Biochemist: The target is a PAAR domain-containing protein from Hafniaceae, or possibly one domain of it: MTTNKLPQMYTNELTPEILSNLDVSPFSDEALSTLSDDSMAIIQEQEAYIRAHPPIGIFRFAAEGSQTRGGGTVKIASSGVLINLKNGSSVQLAKVGDSVIYPDGTTTLISSGAGKEHRFGQVQAALVGSGLDNGDEIINTPQDSLLIIKRLGEAMPDDFLVELR

The starting design is an 84-residue minibinder: MSLVFNFNEIKINEEKFDEYFDEILDDILKDEDDEELKKEFRELGRKLLKSVFKKDKLDFEELKLLFKVIYIEYRDIRKRYKRR

Folding the sequences together gives this model.
Amino acid sequence: MTTNKLPQMYTNELTPEILSNLDVSPFSDEALSTLSDDSMAIIQEQEAYIRAHPPIGIFRFAAEGSQTRGGGTVKIASSGVLINLKNGSSVQLAKVGDSVIYPDGTTTLISSGAGKEHRFGQVQAALVGSGLDNGDEIINTPQDSLLIIKRLGEAMPDDFLVELR
Amino acid sequence: MSLVFNFNEIKINEEKFDEYFDEILDDILKDEDDEELKKEFRELGRKLLKSVFKKDKLDFEELKLLFKVIYIEYRDIRKRYKRR
Repeated sequence: MTTNKLPQMYTNELTPEILSNLDVSPFSDEALSTLSDDSMAIIQEQEAYIRAHPPIGIFRFAAEGSQTRGGGTVKIASSGVLINLKNGSSVQLAKVGDSVIYPDGTTTLISSGAGKEHRFGQVQAALVGSGLDNGDEIINTPQDSLLIIKRLGEAMPDDFLVELR
Repeated sequence: MSLVFNFNEIKINEEKFDEYFDEILDDILKDEDDEELKKEFRELGRKLLKSVFKKDKLDFEELKLLFKVIYIEYRDIRKRYKRR
């Protein structure tokens, strides 16, 4: 069988493998040995913060090909941001207002997103977990390049994944 | 909450990436009064960003930390070299 392999899809599940890769230091031991005391102080403060506030959740960005709980697919994304997939194709990231199409040809729109802090232009980015106007929900994404970390003790923004009335 | 991105897999126009980078630099440089130093560091930072980072995924807080360290080391070297 050499055709029609399903694309790799990613969810908001925070696995031990993902967790082990999130807080890897950008500094080698060699680099650390050469830094000034002031530089070491800010690095140590950040490391202490990370230890006190470990990741407790992730939210991946939705894209063309993201699927919904009700069997829809994000068909037309409009962010202008492309992600290169491992299979050599590219997908565009999705935003609030982009359309989802169902097998019966009906459509709906993405209605919640990442809040004002994560926008494409003036429009919120769509996430795995974003709601749709018909009450459905995005449950996965084909891209593994872009996500948001939620850390223990950090407040959720008031507009994060909120359906507006 | 922190944004994590894979720099090598994203096709984003330079304007949008420049917006993210400028926000980081503005925060790093907020207490720096030397306008020429700030200009020099913004230019250095952009060159380093495009050529140096080999980590597959970057957290914006890690990126901010990395550039804060580079700023401190550059500022200290520049002060010694230019004699104030």

Where does it sit?

Structural biologist: Its first strand pairs with the target's strand at Leu147 and Ile149, while its third helix lies against target Phe27, Leu35, Ser39 and Ile42. Every structure here, and every verdict on binding, is computed rather than measured.

Biochemist: Does the first candidate, Glu9→Ala/Leu44→Gln, bind better or worse than the start?

Structural biologist: Far better, by prediction, so it becomes the current lead. In the binder's loop, Ala9 gives up glutamate's hydrogen bonds to target Asn84 and Ser145. In its second helix, Leu44 had no steady partner, whereas Gln44 hydrogen-bonds to target Thr34's backbone and side chain. Binder Leu48 also settles onto target Phe27 and Leu35. The amide may anchor this helix, though neither swap is tested alone.

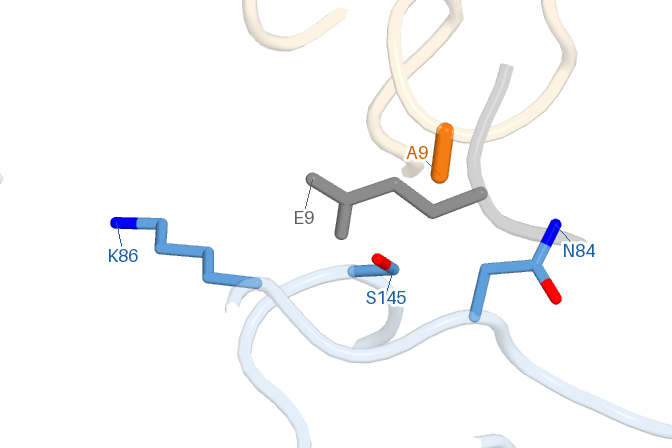
Glu9→Ala near target Asn84, Lys86 and Ser145, with the old side chain gray, the new one orange and target residues blue. Each close-up shows one of several predicted models, with close polar atoms joined by dashes; some don't hold up in repeat predictions, and the text doesn't count them.

Biochemist: Does Met1→Leu/Ser2→Lys bind more tightly or more loosely than the current lead?

Structural biologist: Far more loosely, in the prediction. Binder Met1 nestles among target Ile148, Ile149, Met156, Pro157 and Phe160, and Ser2 pairs its backbone with Ile149. The candidate has no reliable placement. Branched leucine may fit that hydrophobic patch less well than flexible methionine, but Lys2 could be responsible.

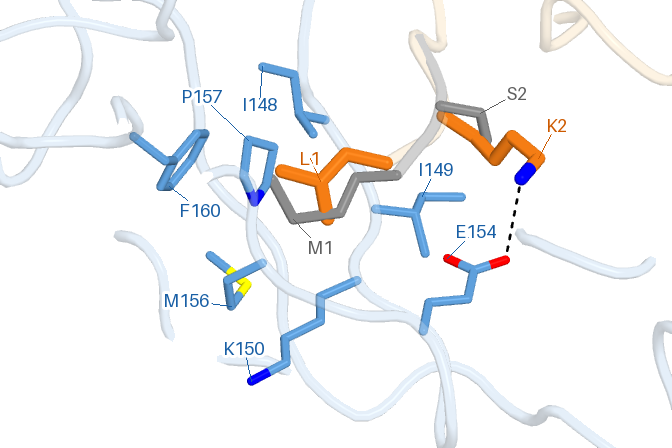
Met1→Leu/Ser2→Lys beside target Ile148, Ile149, Met156, Pro157 and Phe160.

Biochemist: Is Lys47→Phe/Glu62→Lys an upgrade or a downgrade?

Structural biologist: A large predicted downgrade. In the second helix, Lys47 grazes target Glu30, Ala31 and Thr34, while Phe47 finds no steady partner. In the third, Lys62 keeps glutamate's contact with target Pro26 and adds Asp23 and a hydrogen bond to Gln46. But binder Leu48 loses its packing and Gln44 its bond to target Thr34's side chain, which may outweigh those gains.

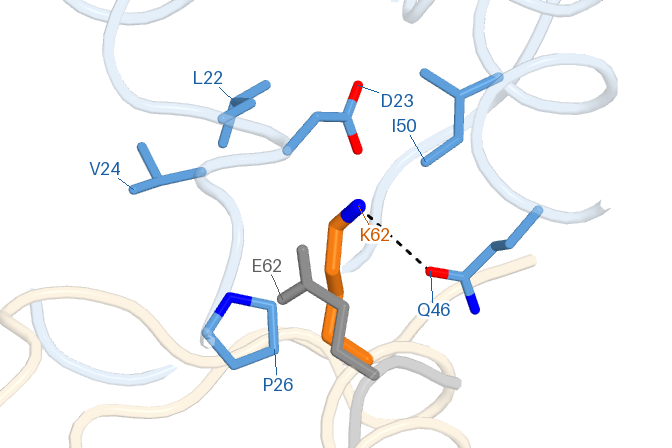
Glu62→Lys with target Asp23, Pro26 and Gln46.

Biochemist: Is Leu3→Ile/Gln44→Leu favourable or unfavourable?

Structural biologist: Strongly unfavourable, as modelled. Binder Leu3 rests on target Phe61 and Leu146, and Gln44 bonds to target Thr34. The candidate cannot be placed with confidence. Leucine's side chain cannot make those hydrogen bonds, a plausible cost, though this pair cannot separate the swaps.

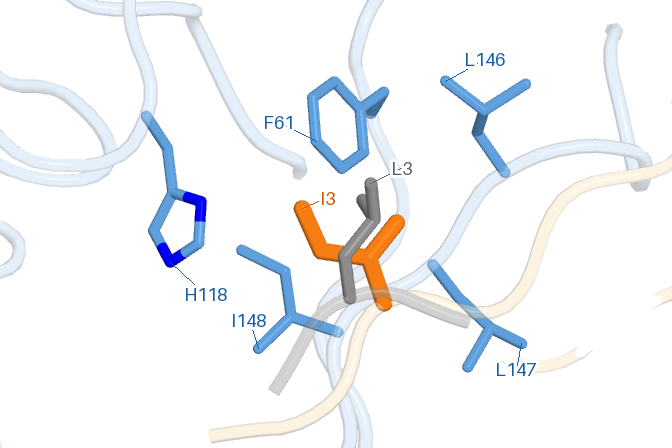
Leu3→Ile near target Phe61, His118 and Leu146.

Biochemist: Does Asn6→Tyr/Ser51→Ile strengthen binding?

Structural biologist: No, predicted binding gets much weaker. Binder Asn6, just past the strand, pairs its backbone with target Ser145. Ser51, in the second helix, bonds to target Pro26's backbone and touches Phe27. No dependable complex emerges; both replacements are bulkier and might crowd these close approaches.

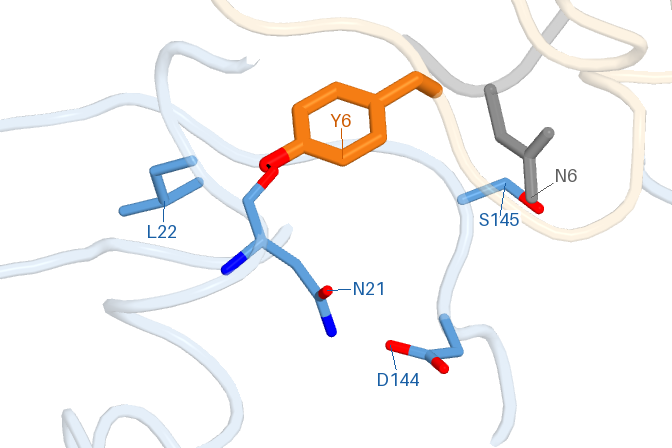
Asn6→Tyr near target Asn21, Leu22, Asp144 and Ser145.

Biochemist: Would Lys47→Met/Lys57→Asn bind better or worse?

Structural biologist: Far worse, computationally. Binder Lys47 only brushes the target, but Lys57, in a loop, forms a salt bridge with target Asp144. Both swaps remove a positive charge near acidic residues, which may be why the candidate's position becomes uncertain.

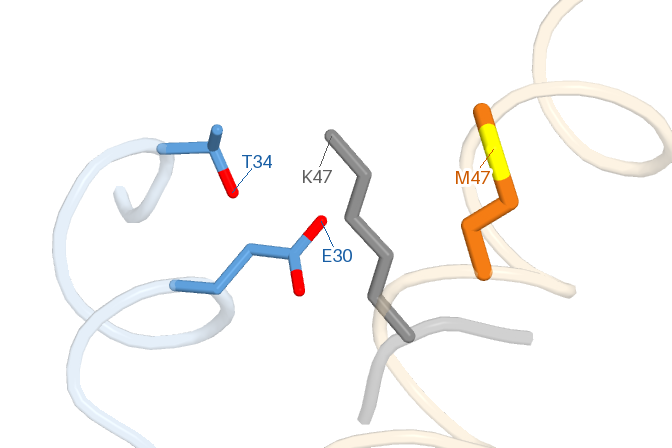
Lys47→Met near target Glu30 and Thr34, with the variant laid onto the earlier design's pose.

Biochemist: And Leu66→Tyr: tighter or looser?

Structural biologist: Much looser, by prediction. Leu66, in the binder's third helix, makes only glancing contact with target Phe27, yet tyrosine alone leaves no trustworthy binding arrangement. So light a contact doesn't explain this; perhaps the larger ring disturbs the binder's own helix packing.

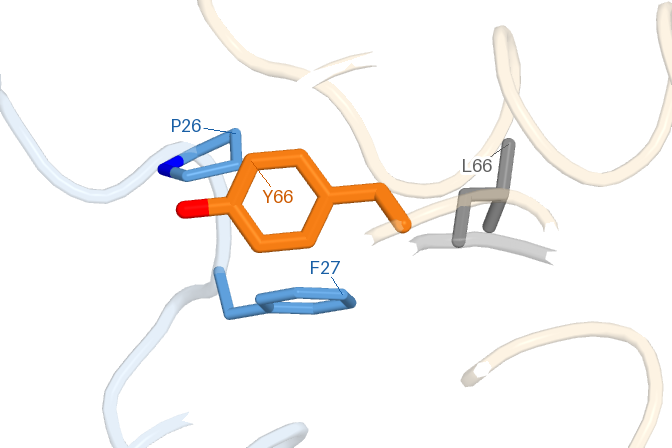
Leu66→Tyr beside target Pro26 and Phe27.

Biochemist: Is Met1→Glu/Leu3→Val an upgrade or a downgrade?

Structural biologist: A steep downgrade in the model. Binder Glu1 hydrogen-bonds to target His118, but loses methionine's packing on Ile149, Lys150 and Phe160 and sits near the like-charged Glu117. Binder Val3 keeps target Phe61 and trades Leu146 for His118. Binder Leu48's packing goes too. An acid probably suits this greasy patch poorly.

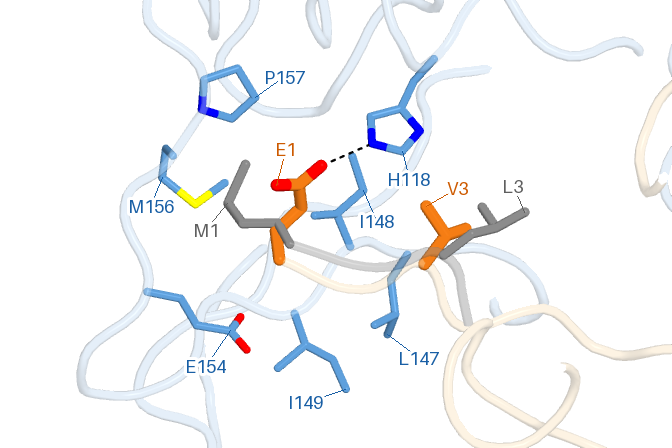
Met1→Glu/Leu3→Val with target His118, Ile148, Met156 and Pro157.

Biochemist: Is Glu62→Ser/Ile72→Thr favourable?

Structural biologist: It is predicted to be very unfavourable. Along the third helix, Glu62 leans on target Pro26, and Ile72 on target Asp38, Ser39 and Ile42. Both side chains shrink, and with no credible complex to inspect, I can't say which matters.

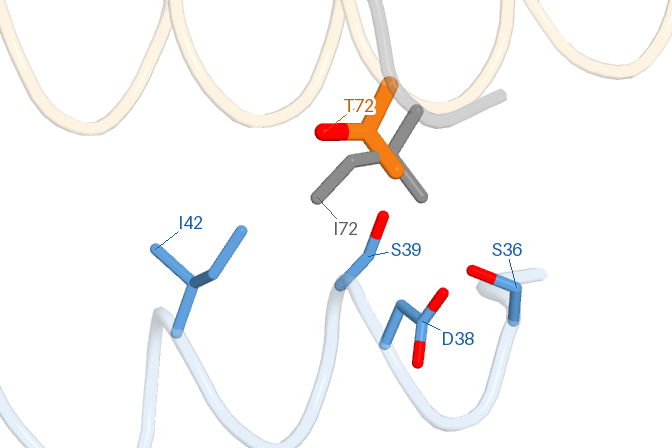
Ile72→Thr near target Ser36, Asp38, Ser39 and Ile42.

Biochemist: Does Lys47→Arg/Glu61→Gln strengthen binding?

Structural biologist: No, computed binding falls sharply. Binder Arg47 loses lysine's faint contacts, and Gln61 skims target Gln46 just as glutamate does. These mild local changes explain little. Elsewhere, binder Lys54 gains contacts with target Pro26 and Phe27 while Leu48 comes off the target, suggesting that the second helix shifts.

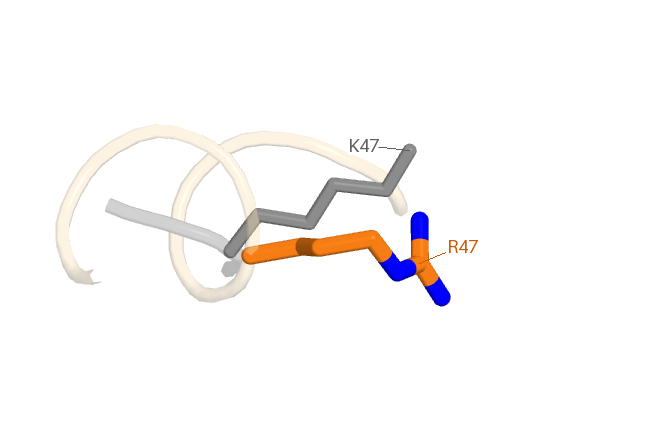
Lys47→Arg, with the old binder laid onto the new pose and no target residue close enough to draw.

Biochemist: Would Glu61→Tyr/Glu62→Tyr bind better or worse?

Structural biologist: Far worse, the prediction says. The glutamates touch only target Gln46 and Pro26. Binder Tyr61 reaches target Tyr49 and Ile50, and Tyr62 spreads over target Asp23 through Pro26, Glu47 and Ile50. Yet binder Leu48 again leaves target Phe27 and Leu35. The rings may win their contacts at the second helix's expense.

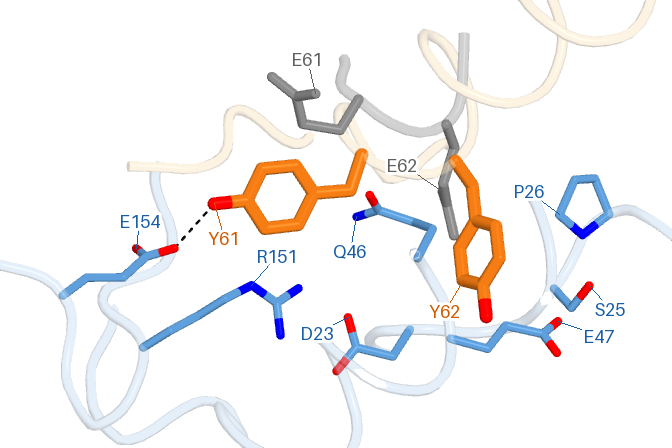
Glu61→Tyr/Glu62→Tyr with target Asp23, Ser25, Pro26, Gln46 and Glu47.

Biochemist: Does Val4→Ile/Gln44→Lys bind more tightly or more loosely?

Structural biologist: Neither; it is predicted to bind about as well, and the current lead stays. Binder Ile4 keeps valine's backbone pairing with target Leu147 and its packing on Leu147 and Ile149, but loses Leu22. Binder Lys44 keeps only the bond to target Thr34's backbone, so the bond to that threonine's side chain looks dispensable.

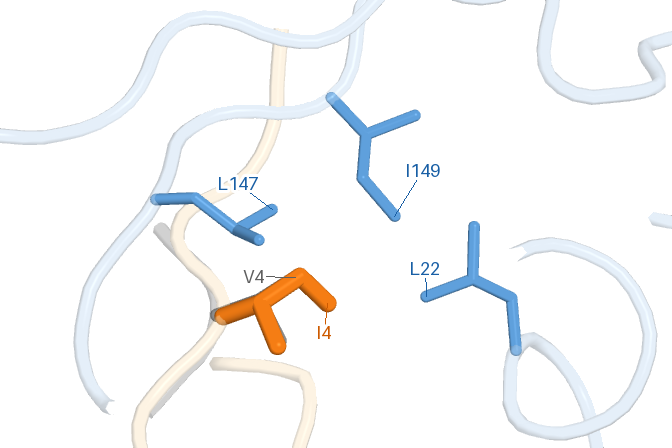
Val4→Ile beside target Leu22, Leu147 and Ile149.

Biochemist: Is Lys55→Phe/Leu66→Arg an upgrade or a downgrade?

Structural biologist: A major predicted downgrade. Lys55, in a binder loop, bonds to the backbone of target Leu22 and Val24 and lies on Pro26. A phenyl ring cannot donate hydrogen bonds, and Arg66 puts a charge beside target Phe27. Either could explain why no convincing placement remains.

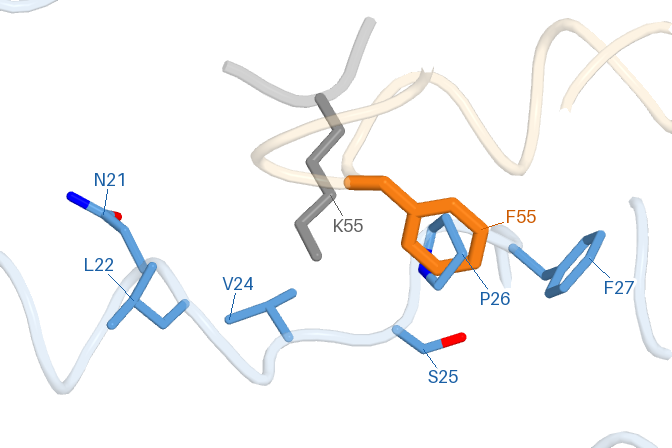
Lys55→Phe near target Leu22, Val24 and Pro26, with the variant laid onto the earlier design's pose.

Biochemist: Is Leu3→Ile/Lys11→Gly favourable or unfavourable?

Structural biologist: Strongly favourable, as computed, and it becomes the current lead. Binder Ile3 keeps target Phe61 and Leu146 and adds His118. Lys11 had no steady partner; Gly11 just brushes target Asn84, to which binder Asn8 gains a backbone hydrogen bond. Isoleucine suits strands, and glycine may let the loop relax, so either could contribute. This also casts suspicion on Leu44 in the earlier Ile3 candidate.

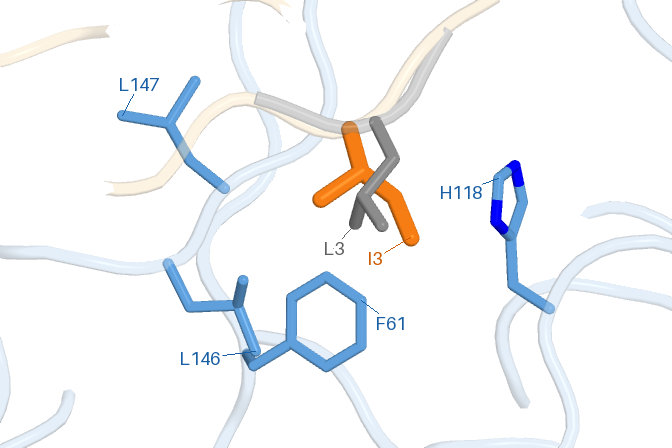
Leu3→Ile with target Phe61, His118, Leu146 and Leu147.

Biochemist: Does Leu48→Ile/Leu66→Gln strengthen binding?

Structural biologist: No, it is expected to weaken it greatly. In the current lead both leucines pack on target Phe27, and Leu48 also on target Leu35. The candidate has no well-defined position. Changing one leucine's shape and making the other polar may spoil that hydrophobic cluster.

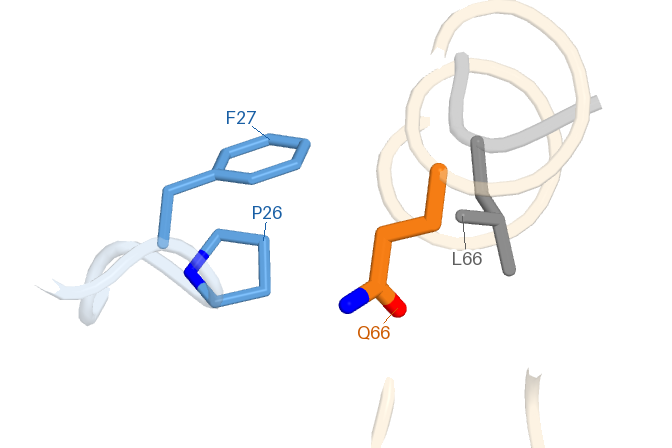
Leu66→Gln beside target Pro26 and Phe27.

Biochemist: Would Ile3→Ser/Leu58→Tyr bind better or worse?

Structural biologist: Far worse, by prediction, with no reliable complex. Serine is probably too small and polar to replace binder Ile3 against target Phe61, His118 and Leu146. Loop residue Leu58 hardly reaches target Pro26, though a tyrosine there could also do harm.

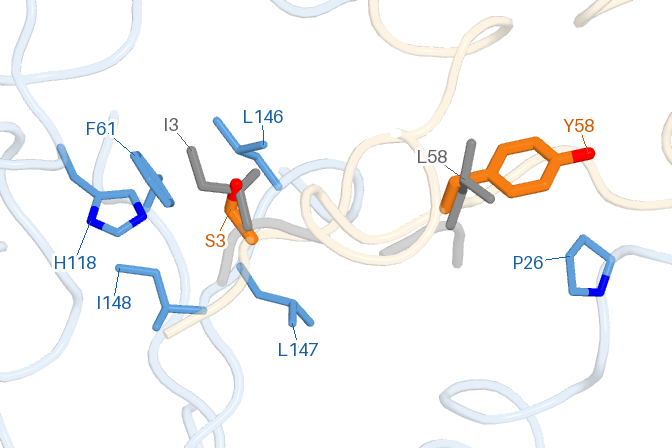
Ile3→Ser/Leu58→Tyr with target Pro26, Phe61, His118 and Leu146.

Biochemist: And Ile72→Ser: tighter or looser?

Structural biologist: Tighter, in the prediction, so it becomes the current lead. Binder Ile72 packed on target Asp38, Ser39 and Ile42; Ser72 touches only Ser39, but hydrogen-bonds to it. Binder Glu73 gains packing there, although Arg75 loses its salt bridge to target Asp38. A small hydroxyl seems to suit this polar spot. Threonine offers a hydroxyl too, so its extra methyl or the accompanying Glu62→Ser may explain that earlier result.

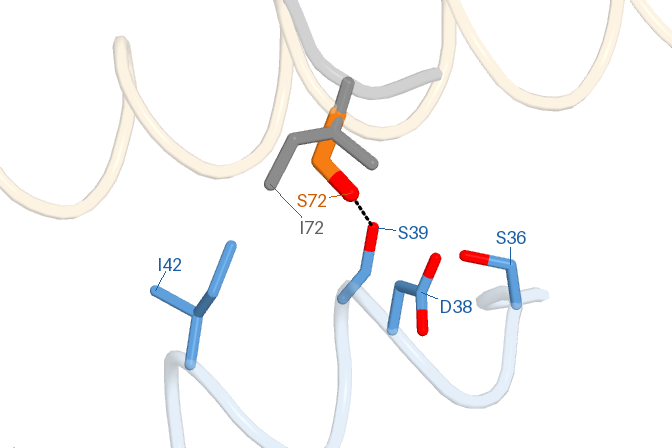
Ile72→Ser with target Ser36, Asp38, Ser39 and Ile42.

Biochemist: Which design comes out best overall?

Structural biologist: That one, carrying Leu3→Ile/Glu9→Ala/Lys11→Gly/Leu44→Gln/Ile72→Ser. It is predicted to bind far better than the start, with a confidently modelled interface: MSIVFNFNAIGINEEKFDEYFDEILDDILKDEDDEELKKEFREQGRKLLKSVFKKDKLDFEELKLLFKVIYSEYRDIRKRYKRR

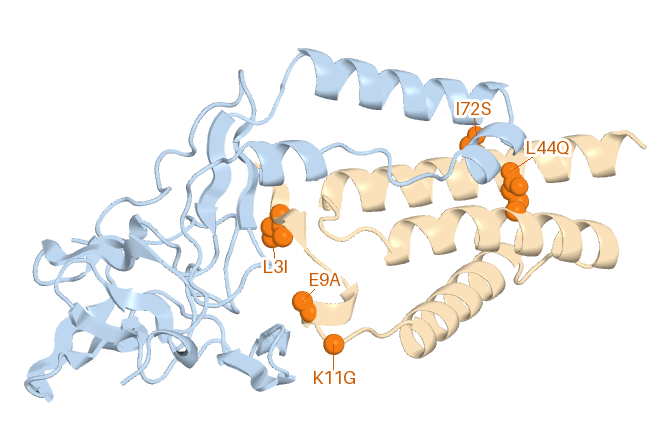
The whole final complex, with the target pale blue, the binder pale orange and side chains that differ from the start as orange spheres.

Biochemist: What does this target want from a binder?

Structural biologist: The predictions favour a strand paired with target Leu147 and Ile149, carrying methionine at binder position 1, isoleucine at 3 and valine or isoleucine at 4. Small residues at 9 and 11 accompany the gains.

On the binder's helices, they favour leucines at 48, 65 and 66 around target Phe27, a hydrogen-bond donor at 44 for target Thr34, Ser51 at target Pro26, and Ser72 and Glu73 at target Ser39. Binder Lys55 holds the target's backbone, and Lys57 pairs with target Asp144.

They argue against charged or small polar side chains on the hydrophobic patches, tyrosine at binder position 66, and new contacts that cost Leu48 its packing. Most swaps come in pairs, so these preferences are firmest at 66 and 72, the positions changed alone.